Designing a Minibinder Against a Gemmatimonadota Tyrosine Phosphatase

Our target is a protein tyrosine phosphatase from Gemmatimonadota, possibly a single domain of a larger protein.

The target sequence: MGSRNVLHVTFVCTGNTCRSPMAEVIAGRIIAERGIEHVTVGSAGSAAWPGDPASDGAREATREAGLDLESHRSMPLTEEVVAASGLLLCMTGHHLRRCEELGGRGRSRLLTEMAGEEGRVDDPFGGSARVYRATFDQLVRLVGVVLDTVARDAESES

Our 66-residue starting binder: SKRIPLKDSHALFKALMAEEGLSDPEVAKDQYKNLLHRFEGKESVAVSEFVKQFREQIRRYRGLPQ

The predicted pose of the binder on its target:
Amino acid sequence: MGSRNVLHVTFVCTGNTCRSPMAEVIAGRIIAERGIEHVTVGSAGSAAWPGDPASDGAREATREAGLDLESHRSMPLTEEVVAASGLLLCMTGHHLRRCEELGGRGRSRLLTEMAGEEGRVDDPFGGSARVYRATFDQLVRLVGVVLDTVARDAESES
Amino acid sequence: SKRIPLKDSHALFKALMAEEGLSDPEVAKDQYKNLLHRFEGKESVAVSEFVKQFREQIRRYRGLPQ
Repeated sequence: MGSRNVLHVTFVCTGNTCRSPMAEVIAGRIIAERGIEHVTVGSAGSAAWPGDPASDGAREATREAGLDLESHRSMPLTEEVVAASGLLLCMTGHHLRRCEELGGRGRSRLLTEMAGEEGRVDDPFGGSARVYRATFDQLVRLVGVVLDTVARDAESES
Repeated sequence: SKRIPLKDSHALFKALMAEEGLSDPEVAKDQYKNLLHRFEGKESVAVSEFVKQFREQIRRYRGLPQ
């Protein structure tokens, strides 16, 4: 067993109550299921208050999938969070620009583009359970693709 | 103190965003939804509280101290 750098991946949205908490918990499951080593995940919000729970819709969508967001507490996106992140995965273009302003240039990517897709991950807040489930399913697909890439790259660097 | 129904708050929100110089429609959409989340479960709010929460949210968006 040799020493390895751990890549910390941070998912970024605005409030850290809907999109990025769902992405984080999805990523945690995928990491466990695929045996991905040397990758950890977290999430933050560009306008988040500290300590807020995930939204009702996000909690329900994750619960339906056998995941749990009840312990999630929101975290503001700060220079310290950006500095601690090896990769920042952003829901929309303005989250990406904010990460870059906070020192993340070269380490910040749009989640959809890194997954080889066009578009963005829209905020489901205020929408129906169907909208939250659609967003959750979108994140499962995108995060799954990105984590395969990240795991492969991390293995190459070890 | 004056209250505003949250369903009618979009015009006030747009005025506040304009005062901050934040006119990008994509940013505005996300900021409005995030602000409404602070009031989840309420039908109305004191205008002063709406403005206070808006300014705190923009401060965090700009990375200013809490």

The site lies mostly on target loops, including T14 to T17, S46 to W49, D52, R120, D123 and F125, with helices contributing R19, H94, R97 and R98. Every structure and outcome here is computed, so even a plausible effect on binding remains a prediction.

All changes are to the binder, and each step is compared with the best design so far. Initially that is the starting design, which the prediction cannot place reliably on the target.

We begin with R38Q in helix 2, which scores below the start. A positive side chain becomes neutral, but neither version docks convincingly, so we have no contacts to interpret.

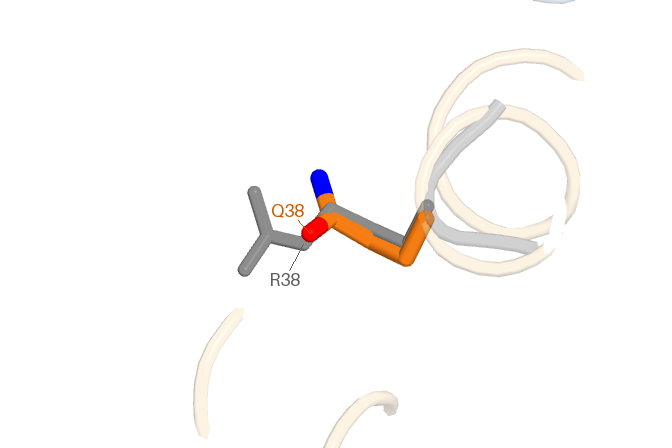
R38Q, with the old binder superposed on the new pose and no target residue near enough to draw; close-ups show old side chains in gray, new ones in orange and target residues in blue. The close-ups each come from a single predicted structure, whose polar contacts are dashed; a bond that most other predictions lack is treated as absent in the text.

H37M, next door, comes out behind in the prediction. Flexible, nonpolar methionine replaces a polar ring, and the binder's position stays uncertain.

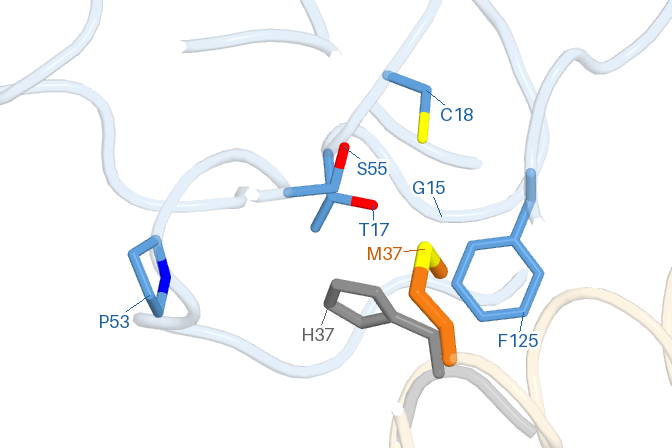
H37M, with target residues including T17, S55 and F125.

In helix 3 we try E56V, which scores below the start. It trades an acid for a branched hydrophobic group, again without a trustworthy pose to explain the result.

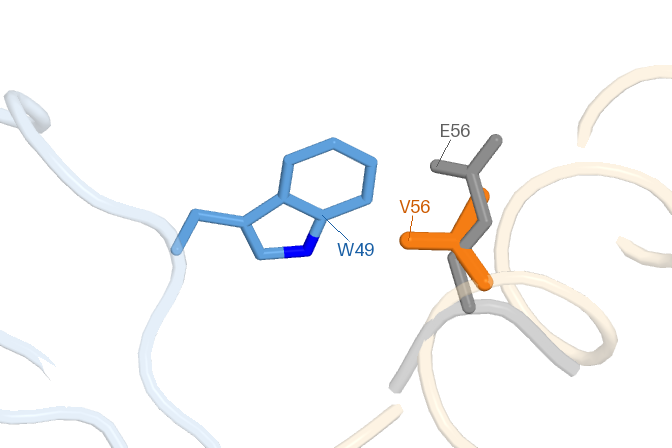
E56V, with target W49.

Back in helix 2, D30L is expected to reduce affinity. Leucine resembles aspartate in shape but lacks its charge and hydrogen bonding. Whether that matters here, the uncertain docking cannot tell us.

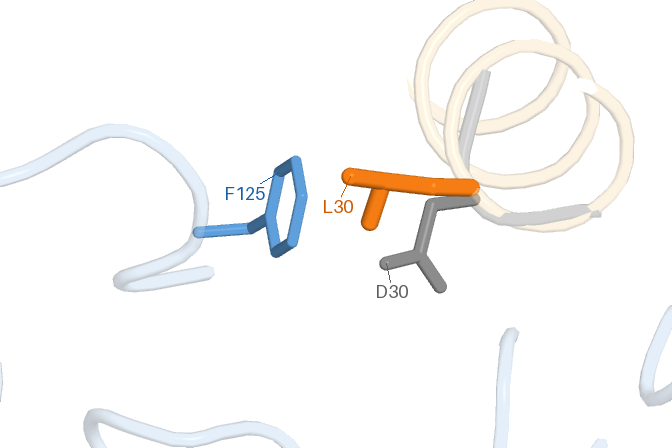
D30L, with target F125 and the old binder superposed on the new pose.

Pairing D30G with R38Y in the same helix comes out behind in the prediction. Glycine tends to loosen helices, and tyrosine replaces a charge with a ring, but we can neither separate the effects nor locate the binder.

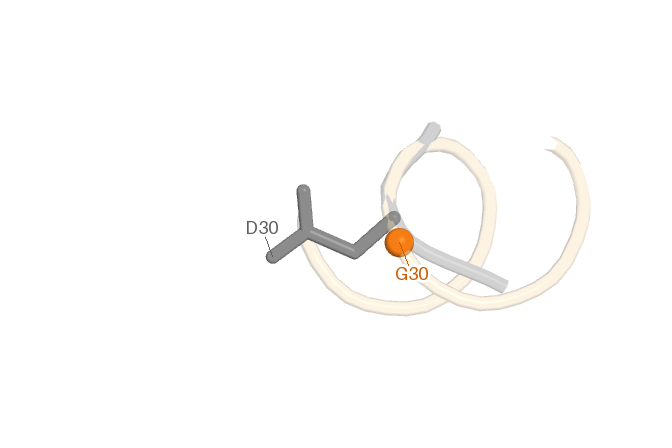
D30G, with the old binder superposed on the new pose and no target residue near enough to draw.

The next step combines R38S in helix 2 with R60Y in helix 3, and scores below the start. Two positive charges go at once, and no dependable pose emerges.

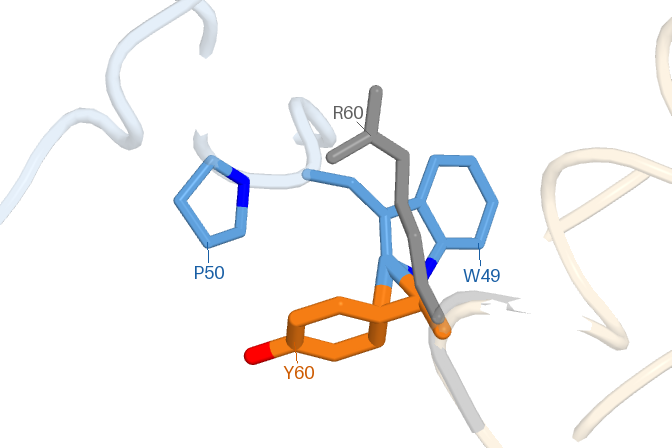
R60Y, with target W49 and P50 and the old binder superposed on the new pose.

G63Y, in the loop after helix 3, comes out behind in the prediction. It adds bulk at a flexible position, but placement remains too doubtful to suggest a cause. None of these changes is kept.

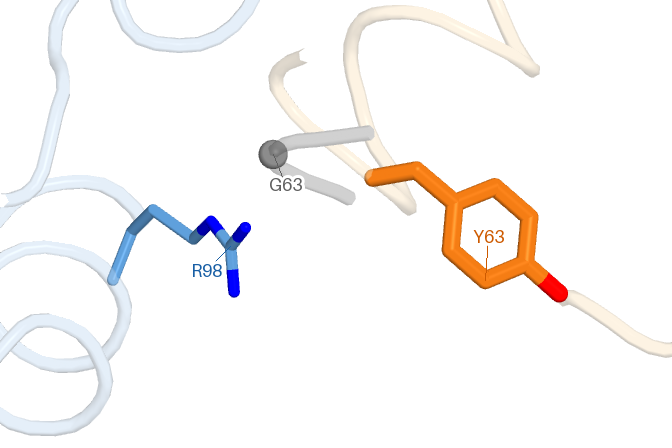
G63Y, with target R98.

With Q31F in helix 2, the modelled interface improves greatly. The binder now has a defined pose, with its phenylalanine resting against target T14 and A47. A rigid nonpolar ring can cover those small, methyl-bearing side chains better than a polar amide, which probably helps anchor the helix. This becomes the best design so far.

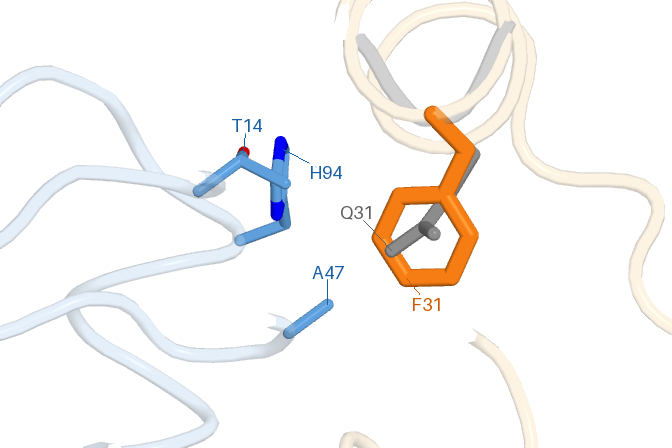
Q31F, with target T14, A47 and H94.

On this background we retry R38Q, and it scores far below the best design so far. The arginine lies against target W49 and forms a salt bridge with target D52. Glutamine still touches the tryptophan but offers the aspartate only a neutral hydrogen bond. The charge pairing seems important, and R38 stays.

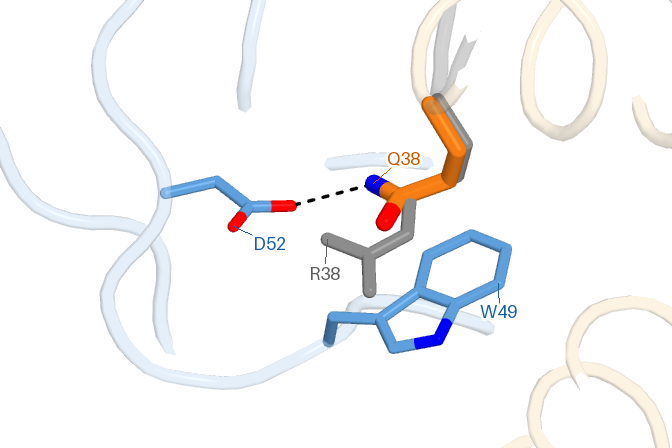
R38Q, with target W49 and D52.

R38K together with Q53V, in helix 3, is expected to reduce affinity. Lysine preserves both the contact with target W49 and the salt bridge to target D52, while valine replaces glutamine's hydrogen bond to W49 with nonpolar contact. Lysine may fit less well than arginine's broad, flat tip, or valine may be unsuitable. We cannot tell which, and keep neither.

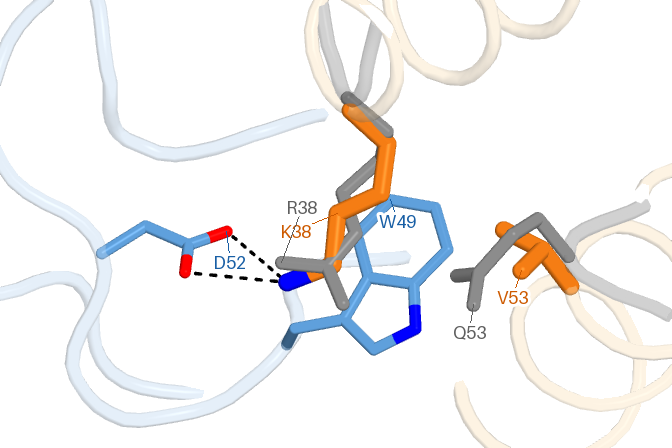
R38K and Q53V, with target W49 and D52.

R60I, in helix 3, comes out ahead in the prediction. Where arginine leans on target P50, isoleucine nestles against target A47, A48, W49 and P76. That patch is largely nonpolar, so a compact hydrophobic side chain plausibly fits it better than a long charged one. We carry I60 forward alongside F31.

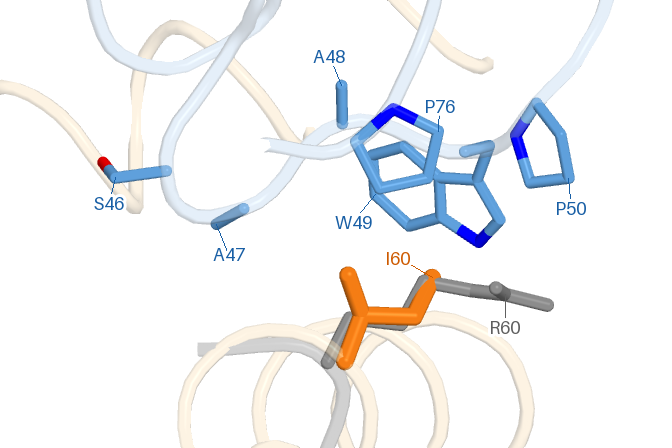
R60I, with target residues including A47, A48, W49, P50 and P76.

We return to R38Q, now with I60 present, and the modelled interface deteriorates. Again the contact with target W49 survives while the salt bridge to target D52 becomes a hydrogen bond. The added packing from helix 3 apparently does not make that charge dispensable, so we retain arginine.

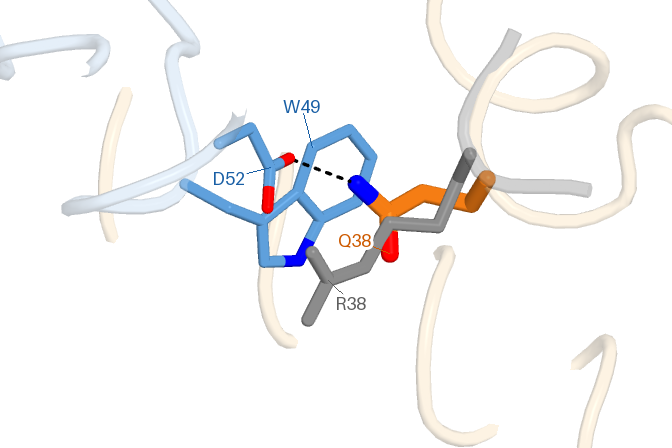
R38Q in the I60 background, with target W49 and D52.

K33L, in helix 2, scores about level with the best design so far. Lysine touches target D123 and F125 and hydrogen bonds to the backbone of D123. Leucine keeps both contacts without the bond, suggesting that the bond adds little or that nonpolar packing compensates. The change is not adopted.

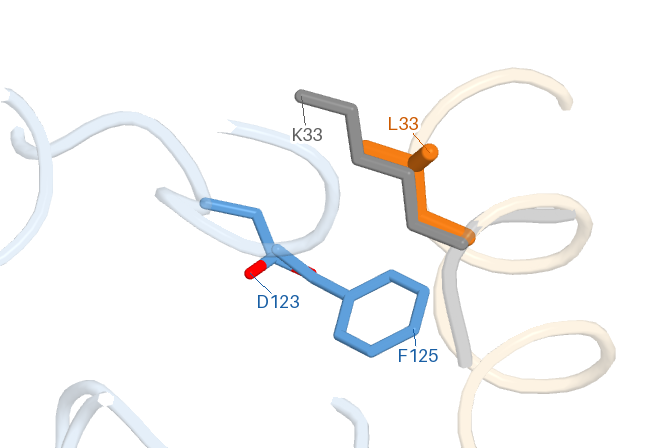
K33L, with target D123 and F125.

Two helix 2 changes, E26D and H37R, are together expected to enhance affinity. The shorter acid at 26 keeps the salt bridge to target R120. At 37, histidine touches target T17, S55 and F125. Arginine gives up S55 but keeps the other two, adding a hydrogen bond to T17 and a salt bridge to target D123. A long positive side chain looks well suited to this polar, acidic neighbourhood, though neither change is tested alone and the credit belongs to the pair. Both go forward.

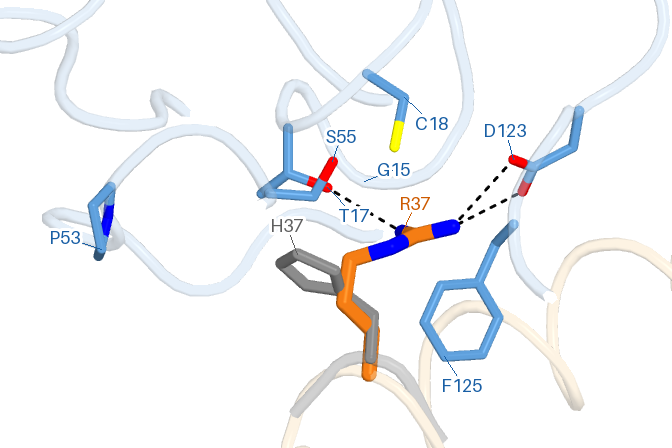
H37R, with target residues including T17, S55, D123 and F125.

Q53K, in helix 3, scores above the best design so far. Glutamine's hydrogen bond to target W49 gives way to lysine packing against the ring. Elsewhere, binder E40 no longer sits close to the like-charged target D56, and binder L36 loses contact with target F125. Relieved repulsion may help, as may lysine's long chain lying along the tryptophan. Packing alone is an uncertain explanation, since valine also touched W49 in a pair that fell behind. We keep K53.

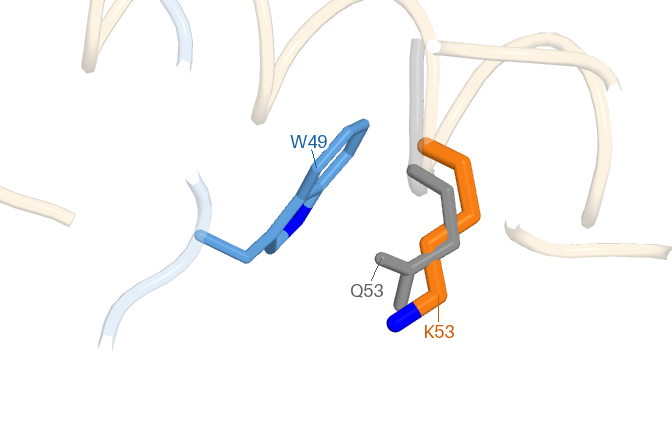
Q53K, with target W49.

K33A, in helix 2, leaves predicted affinity essentially unchanged. Alanine loses the contact and backbone hydrogen bond with target D123 but still touches target F125. Meanwhile binder L36 regains F125, binder K29 is no longer close to the positive target R120, and binder R37 loses a salt bridge it has by now formed with target D52. These shifts may cancel, though the leucine result also suggests a tolerant position. K33 stays.

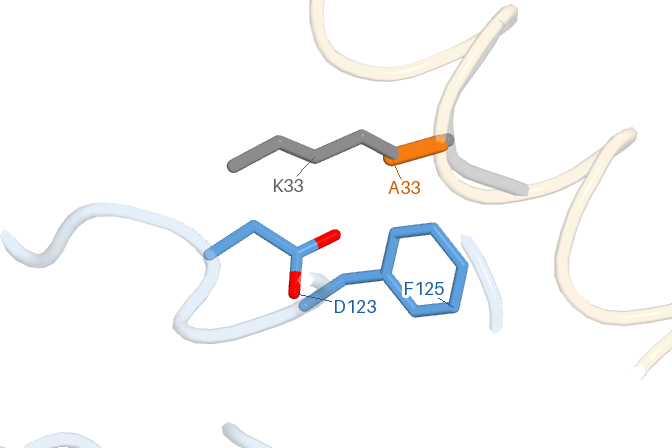
K33A, with target D123 and F125.

The best design overall carries E26D, Q31F, H37R, Q53K and R60I. It scores far above the start and has a confidently predicted interface.

Its sequence: SKRIPLKDSHALFKALMAEEGLSDPDVAKDFYKNLLRRFEGKESVAVSEFVKKFREQIRIYRGLPQ

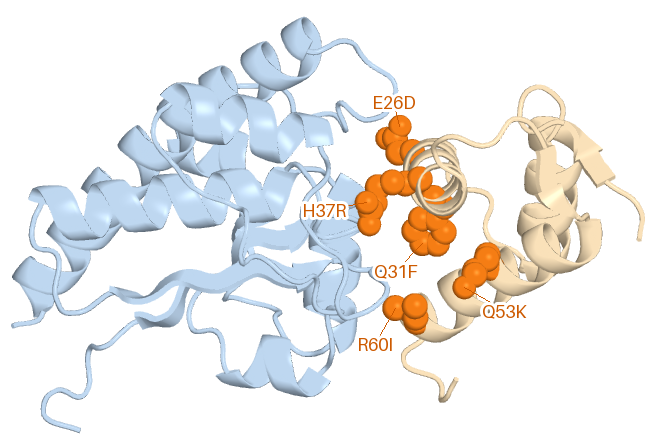
The final complex, with the target in pale blue, the binder in pale orange and side chains that differ from the start as orange spheres.

So what does this target want? The predictions favor nonpolar side chains around target A47: an aromatic ring at binder 31, which also covers target T14, and a compact hydrophobe at binder 60, reaching target A48 and W49. That tryptophan is a hub, also contacted by binder R38, K53, E56 and Q57, and lysine is preferred over glutamine at 53.

Around this core, the predictions favor complementary charges. Binder 38 wants arginine facing target D52. Arginine at 37, reaching target T17 and a nearby aspartate, is favored together with aspartate at 26, facing target R120. In the final model binder D24 also pairs with target R97, while binder D30 pairs with target R19 and hydrogen bonds to target T14 and H94, although neither acid is tested in a settled pose.

Binder 33 appears forgiving, accepting lysine, leucine or alanine beside target F125. The predictions argue most clearly against giving up the charge at 38 for glutamine, against glutamine at 31 or arginine at 60, and against combining lysine at 38 with valine at 53.